The target is the SpoOB alpha-helical domain-containing protein from Macrococcus.

Target sequence: MHNVETYMKTKHDLANQLQLLDAYFTLGQQDKAERLSKNIIAKFRDEQQFLKLNCPKSIQYYVDTTLDERLFEWSFEIELLTSAIGNYDEILKAFIQTCIMDYKNRVDTKSLVTISLFETDDEIECIFALTGNIKDTSDVLSSCTIVNDEIIEYKLEIRK

Starting binder sequence: MDVEEFVEFKEFFLEFLEALLKLDPKNPRKKIKALIQFLTSGDKFSPEDFKEFVEEIEEEDEED

Structure prediction before any mutation:
Amino acid sequence: MHNVETYMKTKHDLANQLQLLDAYFTLGQQDKAERLSKNIIAKFRDEQQFLKLNCPKSIQYYVDTTLDERLFEWSFEIELLTSAIGNYDEILKAFIQTCIMDYKNRVDTKSLVTISLFETDDEIECIFALTGNIKDTSDVLSSCTIVNDEIIEYKLEIRK
Amino acid sequence: MDVEEFVEFKEFFLEFLEALLKLDPKNPRKKIKALIQFLTSGDKFSPEDFKEFVEEIEEEDEED
């Protein structure tokens, strides 16, 4: 049984981008059309890097959250060296969930959240950032590395 | 929500967009309009329905 709501969200988002792309081609704005098409493709590629991780719990949370919470646009920056992150899926999911629950209280308008995963020989660094018009910067979590009225950033370091 | 269905659906969209832009990077308008029409039809569909649509579009392009 497929989830019609999931397909309708993807349909709506993609149709809007394709309509803009079509408009650029119709108006002869080739450079804008090319830039938009590369951005659409890059966004899908970045998301696929996250979706292909051996992190079923974190991925399930992302999928469920993107359907239920329309306040956030998600972006991904995955620069991992190995599949080691799969051993920490439960920790990663808990971090993402904690950050999202905190971020919900700080914005009223659609805002960007970015998951960044970096790996060295000894550690995996997880950064989850909120970018937008942040109305409440008080009482941030202890994992906070940046806080101002445009961005909050939380960091988790996993020792391998 | 079925995560595998979600991932498969997004993967097919990516593959189609990459193929579309490679075939006619300057003016893929006919295919873009066809895709917009498919996406806005309001009908329920599955990743398999989309894959069949993509295959039909690719066959038309080969005839041209």

All structures and outcomes here are computed predictions, not laboratory measurements.

## Mutant 1

Is predicted binding to the target enhanced by E5D?

No, it is essentially unaltered. In the binder's first helix, E5 only grazes target M1, H2, N3 and Y7. The shorter aspartate keeps the charge and brushes H2 alone, so little seems to be at stake. The starting binder remains the template, the best design so far, on which the next mutant is built.

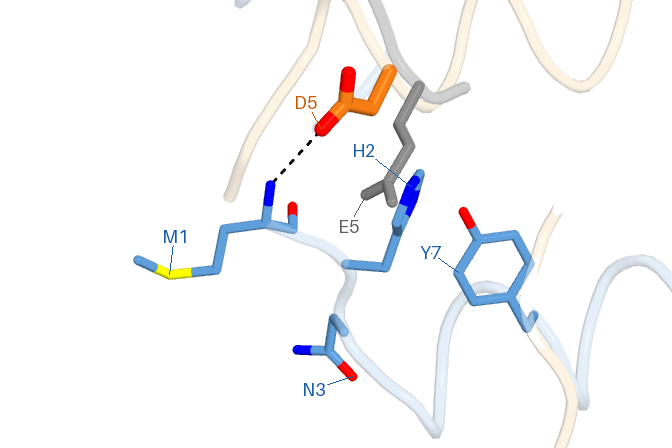
E5D near target M1, H2, N3 and Y7, with the old side chain gray, the new one orange and target residues blue. Dashes in these pictures mark polar contacts in a single prediction; some don't hold up in repeat predictions, and the text doesn't count them.

## Mutant 2

Would K26R make this binder worse or better at binding the target, as modelled?

Neither. Position 26 lies in the loop between the binder's helices, and neither lysine nor arginine holds a lasting contact with the target. Binder K10 and L17 newly touch target L51 and L14, respectively, without evident benefit. The template keeps K26.

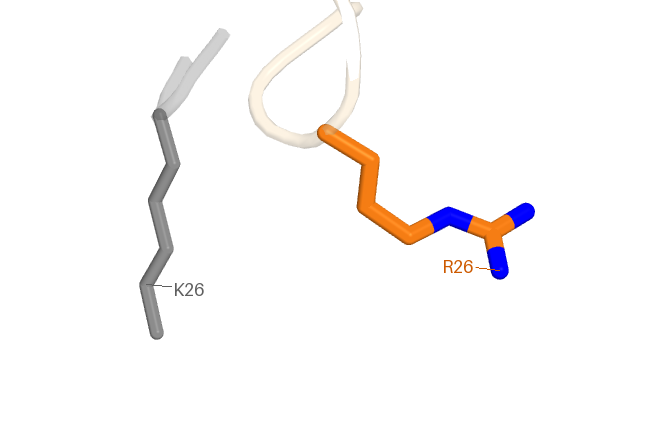
K26R, with the old binder laid onto the new pose and no target residue near enough to draw.

## Mutant 3

Is predicted binding gained or reduced with K33L?

Neither; it is about the same. In the binder's second helix, K33 rests against target D22 without forming a salt bridge. Leucine rests there too, suggesting that the positive charge contributes little. The substitution is not kept.

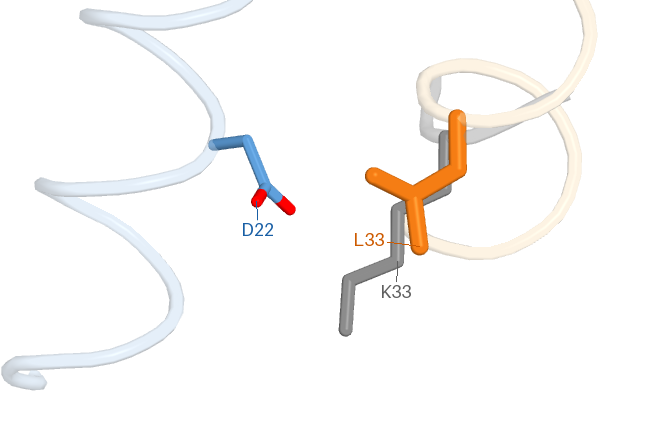
K33L beside target D22.

## Mutant 4

Is there any computed binding penalty from F6V?

None, and no bonus either. The binder's F6, in the first helix, lies against target T6, L51 and V63, whereas the small valine only skims N3 and T6. Losing this hydrophobic packing might be expected to hurt, and the contacts do not explain why it is tolerated. The template retains F6.

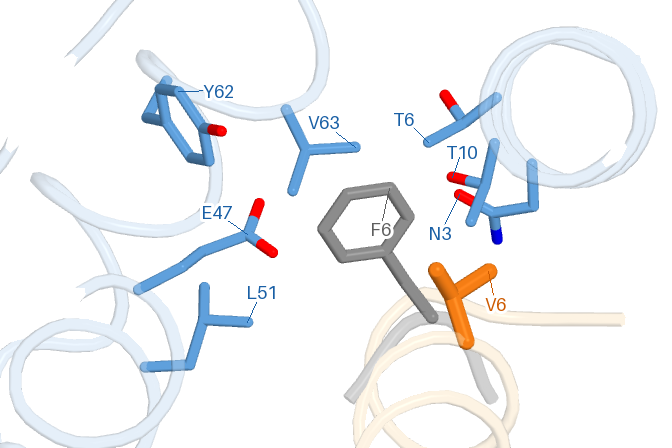
F6V among target N3, T6, T10, E47, L51, Y62 and V63.

## Mutant 5

Is E5I/F6L predicted to be a stronger binder than the template?

No, they are about equivalent. Binder I5 has no stable contact with the target. Leucine at position 6 keeps target T6 and V63 and trades L51 for Y7. Together with F6V, this suggests that position 6 does not need an aromatic ring. Neither substitution is carried forward.

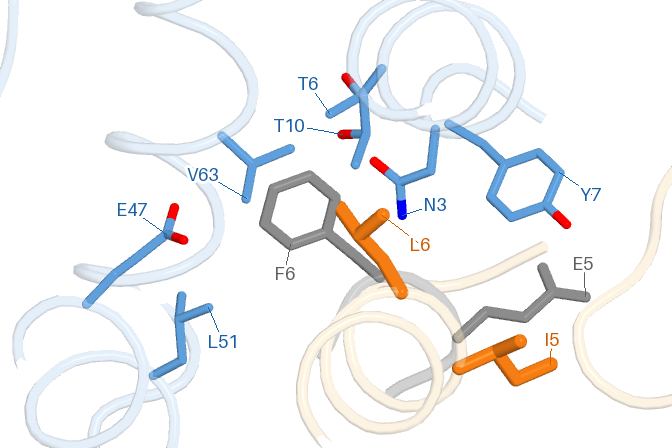
E5I/F6L with target N3, T6, Y7, T10, E47, L51 and V63.

## Mutant 6

A colleague expects K33I/K44R to bind more poorly than the template. Does the prediction agree?

No, predicted binding is comparable. Isoleucine at binder position 33 has only a glancing contact with target D22. In the loop after the second helix, K44 grazes target V4, while its replacement, R44, makes a backbone hydrogen bond to target K11. These changes may be minor or may offset each other. The template stands.

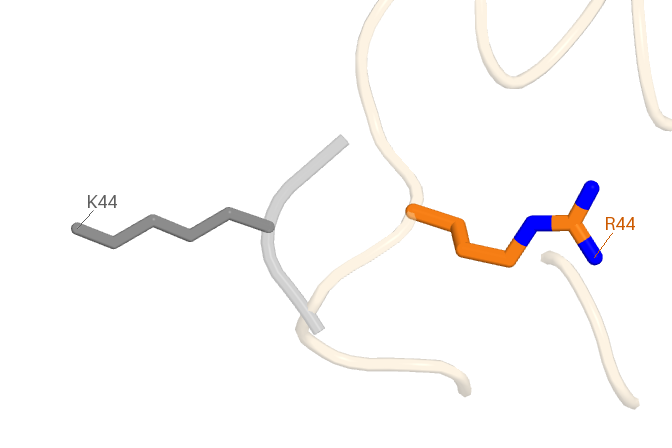
K44R, with the old binder overlaid on the new pose and no target residue close enough to show.

## Mutant 7

Does L39F/T40S enhance modelled binding?

No, it is essentially unaltered. The binder's L39, in the second helix, touches target K11, L14 and A15 and makes a backbone hydrogen bond to K11. Phenylalanine loses that bond and sits against target L14 and L18 instead, plausibly trading one hydrophobic fit for another. At position 40, threonine and serine both just brush target A15. The pair is set aside.

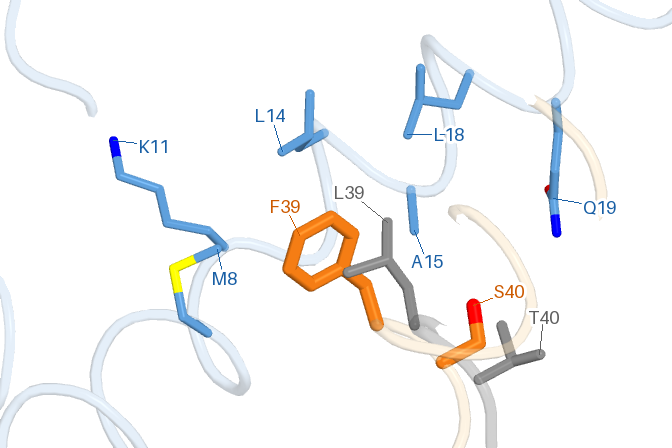
L39F/T40S with target M8, K11, L14, A15, L18 and Q19.

## Mutant 8

Hypothetically, would P28A make this binder worse or better at binding the target?

Better, according to the prediction. Proline and alanine both touch target F25 from the start of the binder's second helix, so the direct contact does not explain the gain. Elsewhere, binder P25 meets target F25, F13 reaches target L18, and M1 forms a backbone hydrogen bond with target N3. Removing proline's rigid ring may let the binder settle differently. This mutant becomes the template.

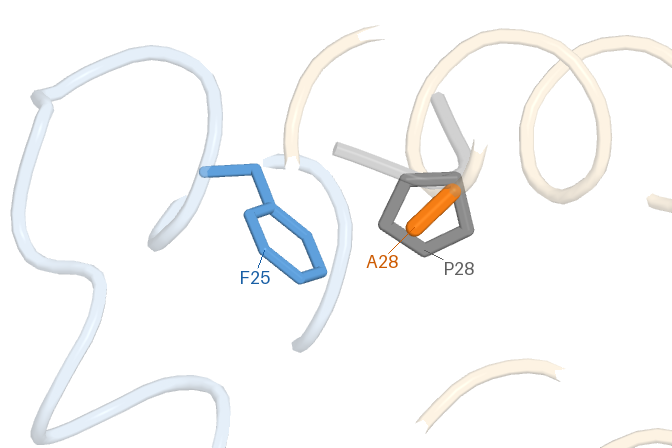
P28A next to target F25.

## Mutant 9

Is computed binding gained or reduced with V3L/V7I?

Neither; it hardly changes. Both substitutions slightly enlarge hydrophobic side chains early in the binder's first helix. Position 3 moves from target Q60 and V63 to I59. Position 7 stays against target L51 but loses its backbone hydrogen bond to Q48. The extra bulk appears to bring nothing, and the template is unchanged.

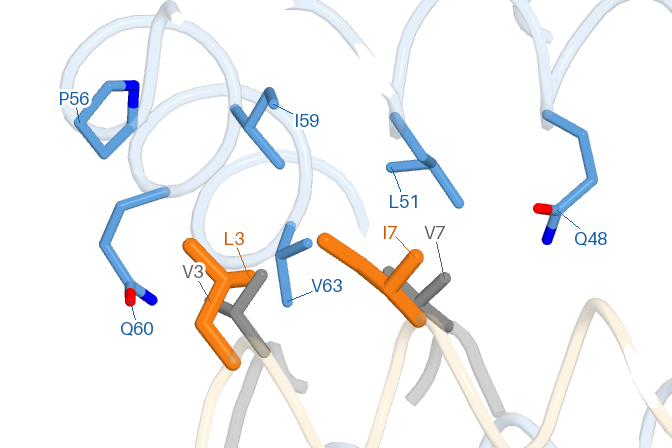
V3L/V7I with target Q48, L51, P56, I59, Q60 and V63.

## Mutant 10

Any predicted binding penalty from L21F/L35V?

None; it brings a large bonus. Late in the binder's first helix, L21 contacts target S37 and I41. Phenylalanine keeps S37, gives up I41 and extends to target F25 and E34. In the second helix, valine at position 35 preserves leucine's contact with target L18.

A broad ring meeting the aromatic F25 is an attractive explanation, but the smaller valine could also help the binder's helices fit together, and neither substitution is tested alone. Both enter the template.

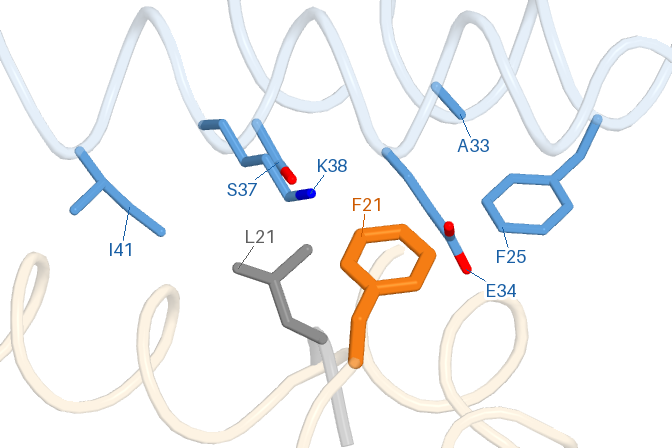
L21F with target F25, A33, E34, S37, K38 and I41.

## Mutant 11

Is L14V/L39Y a stronger binder than the template in the prediction?

No, it is far weaker. Midway along the first helix, binder L14 spans target I41, F44 and R45, while valine reaches only F44. Tyrosine at position 39 keeps target L14 and A15 and adds K11 and L18. Binder E11 also loses its salt bridge to target K52.

Shortening L14 may leave a hydrophobic patch poorly covered, or tyrosine's hydroxyl may suit its mostly nonpolar surroundings badly. The pair cannot separate these possibilities, and both substitutions are dropped.

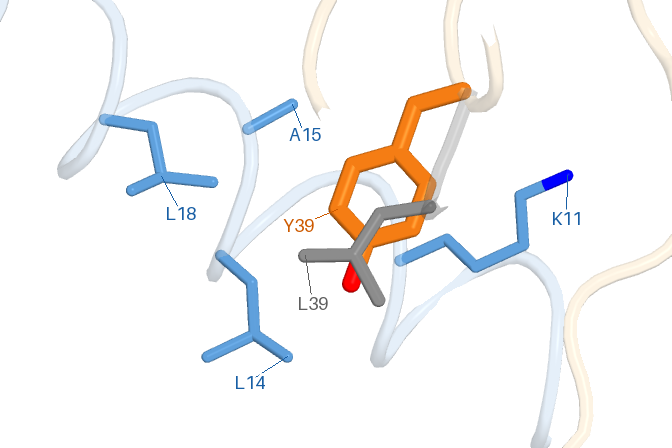
L39Y with target K11, L14, A15 and L18.

## Mutant 12

Is it true, as a colleague thinks, that F9E/E11S is predicted to bind more poorly than the template?

Yes, and by a wide margin. In the first helix, binder F9 covers target T10, K11 and L14, whereas glutamate shifts to T6 and Y7. Serine at position 11 cannot make E11's salt bridge with target K52 and merely brushes Q48. Lost nonpolar cover and lost charge pairing could each contribute. The template keeps F9 and E11.

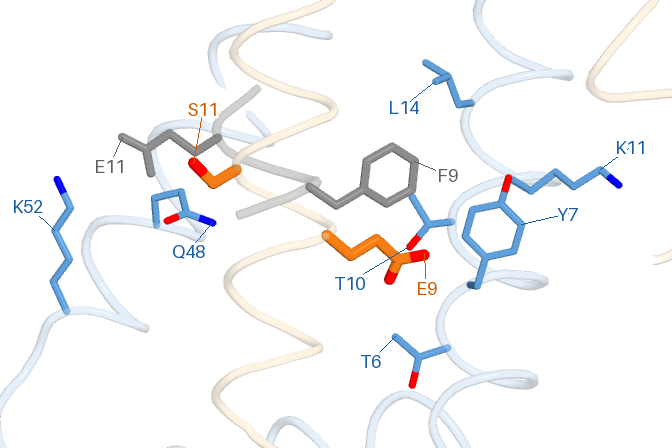
F9E/E11S with target T6, Y7, T10, K11, L14, Q48 and K52.

## Mutant 13

Is binding expected to be enhanced by F13M/L39I?

No, it is essentially unaltered. Binder F13, in the first helix, contacts target L14, L18 and F44; methionine keeps F44 and otherwise turns to T10. Isoleucine at position 39 retains target L14 and A15 and adds packing and a backbone hydrogen bond with K11. Both replacements remain hydrophobic, which may be why the pair is tolerated. It is not adopted.

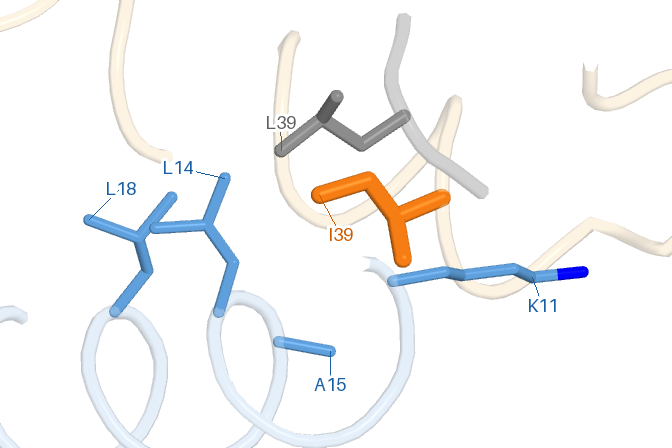
L39I with target K11, L14, A15 and L18.

## Mutant 14

Would E11K/F45Y make predicted binding worse or better?

Worse. Reversing the charge at binder position 11 removes the salt bridge to target K52, and lysine only grazes Q48. In the loop after the second helix, tyrosine keeps F45's backbone hydrogen bond to target Y7 but loses its packing against Y7 and K11.

Both mutants that replace E11 fare worse, which hints that its negative charge matters, though each carries another substitution. The template stays.

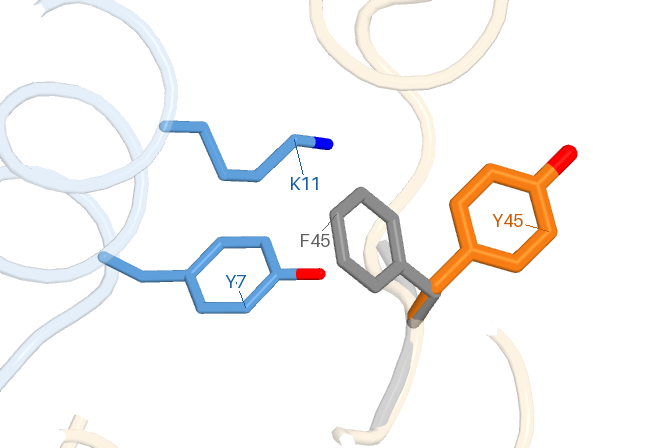
F45Y beside target Y7 and K11.

## Mutant 15

Is modelled binding gained or reduced with L14W/R29S?

Reduced, and greatly. Tryptophan at binder position 14 touches the same target residues as leucine, I41, F44 and R45, though its bulk may fit less well. In the second helix, binder R29 forms a salt bridge with target D22, lies against F25 and hydrogen bonds to T26. The short, neutral serine manages only a hydrogen bond to D22.

Binder K33 now forms a salt bridge with D22, but this does not rescue the mutant. Either substitution could account for the decline, and neither is kept.

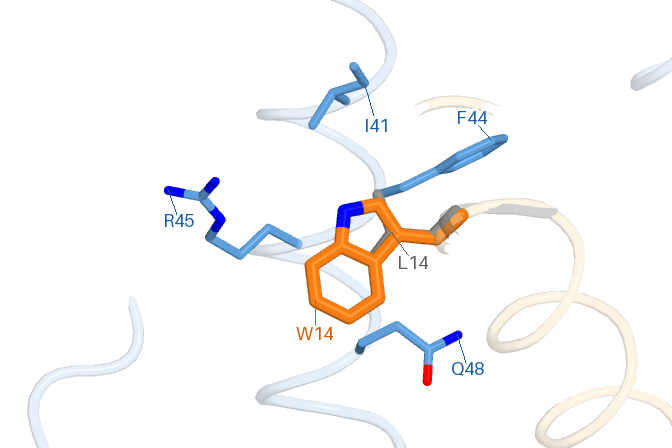
L14W with target I41, F44, R45 and Q48.

## Mutant 16

Does V3L alone carry a predicted binding penalty?

None, and no bonus either. Near the binder's N-terminus, leucine exchanges valine's contact with target Q60 for one with I59, while binder F45 loses its packing against target Y7. This end of the interface seems to accept either side chain. The template keeps V3.

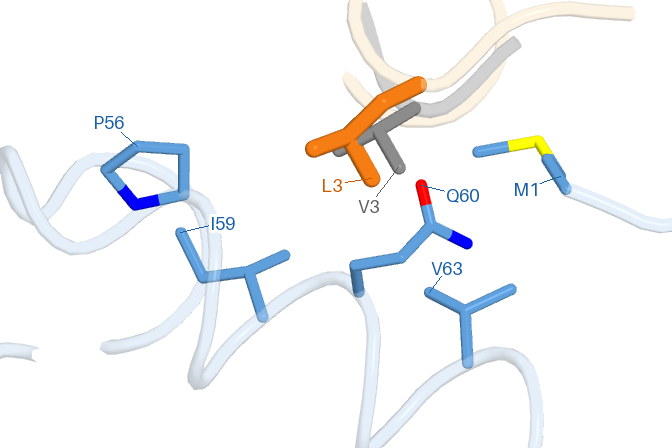
V3L with target M1, P56, I59, Q60 and V63.

## Mutant 17

Is V3L/F13Y computed to be a stronger binder than the template?

Yes, stronger. Binder L3 again moves to target I59. Tyrosine at position 13 preserves phenylalanine's contacts with target L14, L18 and F44, and also touches and hydrogen bonds to Q17.

Since V3L alone makes no clear difference, F13Y is the likely source of the gain. Its ring can cover the hydrophobic patch while its hydroxyl finds a polar partner at the edge. Both substitutions join the template.

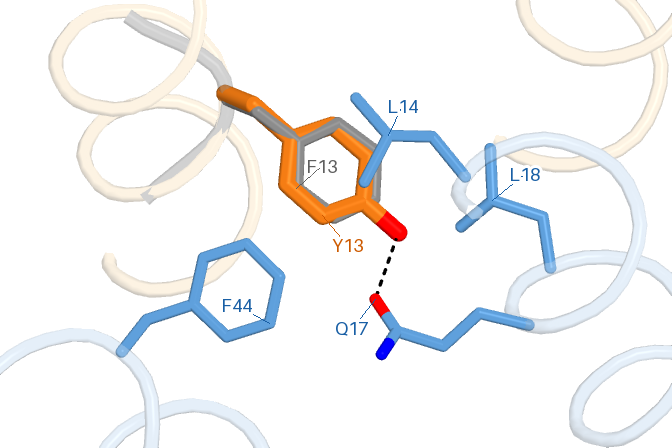
F13Y with target L14, Q17, L18 and F44.

## Mutant 18

A colleague suspects that Y13G/L17M binds more poorly than the template. Is that what is predicted?

Yes, predicted binding is weaker. Glycine has no side chain to replace binder Y13's packing against target L14, Q17, L18 and F44, or its hydrogen bond to Q17. It also tends to destabilize helices. One turn along, methionine keeps L17's contacts with target I40 and I41 and adds F44. The emptied position 13 is the more plausible cause, although it is not tested alone. The pair is dropped.

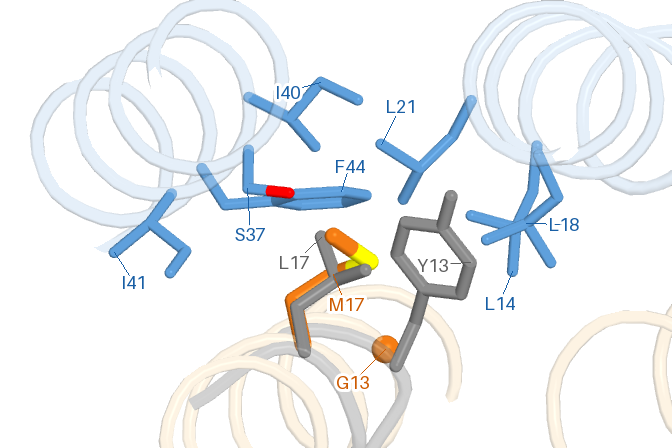
Y13G/L17M with target L14, L18, L21, S37, I40, I41 and F44.

## What the target wants

The best design overall is mutant 17, which carries V3L/F13Y/L21F/P28A/L35V. It is predicted to bind far better than the starting binder, and its interface is modelled with confidence.

Final binder sequence: MDLEEFVEFKEFYLEFLEALFKLDPKNARKKIKAVIQFLTSGDKFSPEDFKEFVEEIEEEDEED

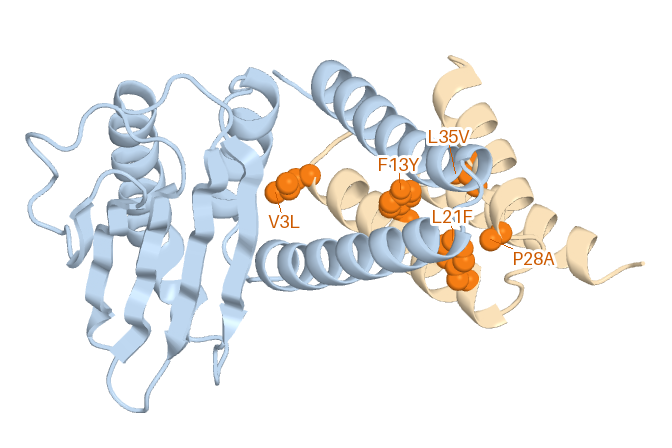
The final complex, with the target pale blue, the binder pale orange and side chains that differ from the start as orange spheres.

The predictions favor a hydrophobic binder face over target L14, L18, F25, I40, I41 and F44. Tyrosine at binder position 13 has the clearest support, combining packing with a hydrogen bond to target Q17. Phenylalanine at 21, reaching target F25, is favored together with valine at 35, and alanine is preferred to proline at 28. Binder F9, L14, L17, I32, I36 and L39 fill out this face, with some latitude among hydrophobic side chains at 39.

Around it, the favored design pairs binder K10 with target E47, E11 with K52, E18 with R45 and R29 with D22, though none of these salt bridges is tested in isolation. Binder positions 3, 5, 6, 26 and 33 appear tolerant of the replacements tried.

The predictions argue against emptying position 13, shrinking or greatly enlarging L14, charging position 9, removing the charge of E11 or R29, and placing tyrosine at 39 or 45. Each warning comes from a paired substitution, so the individual contributions remain uncertain.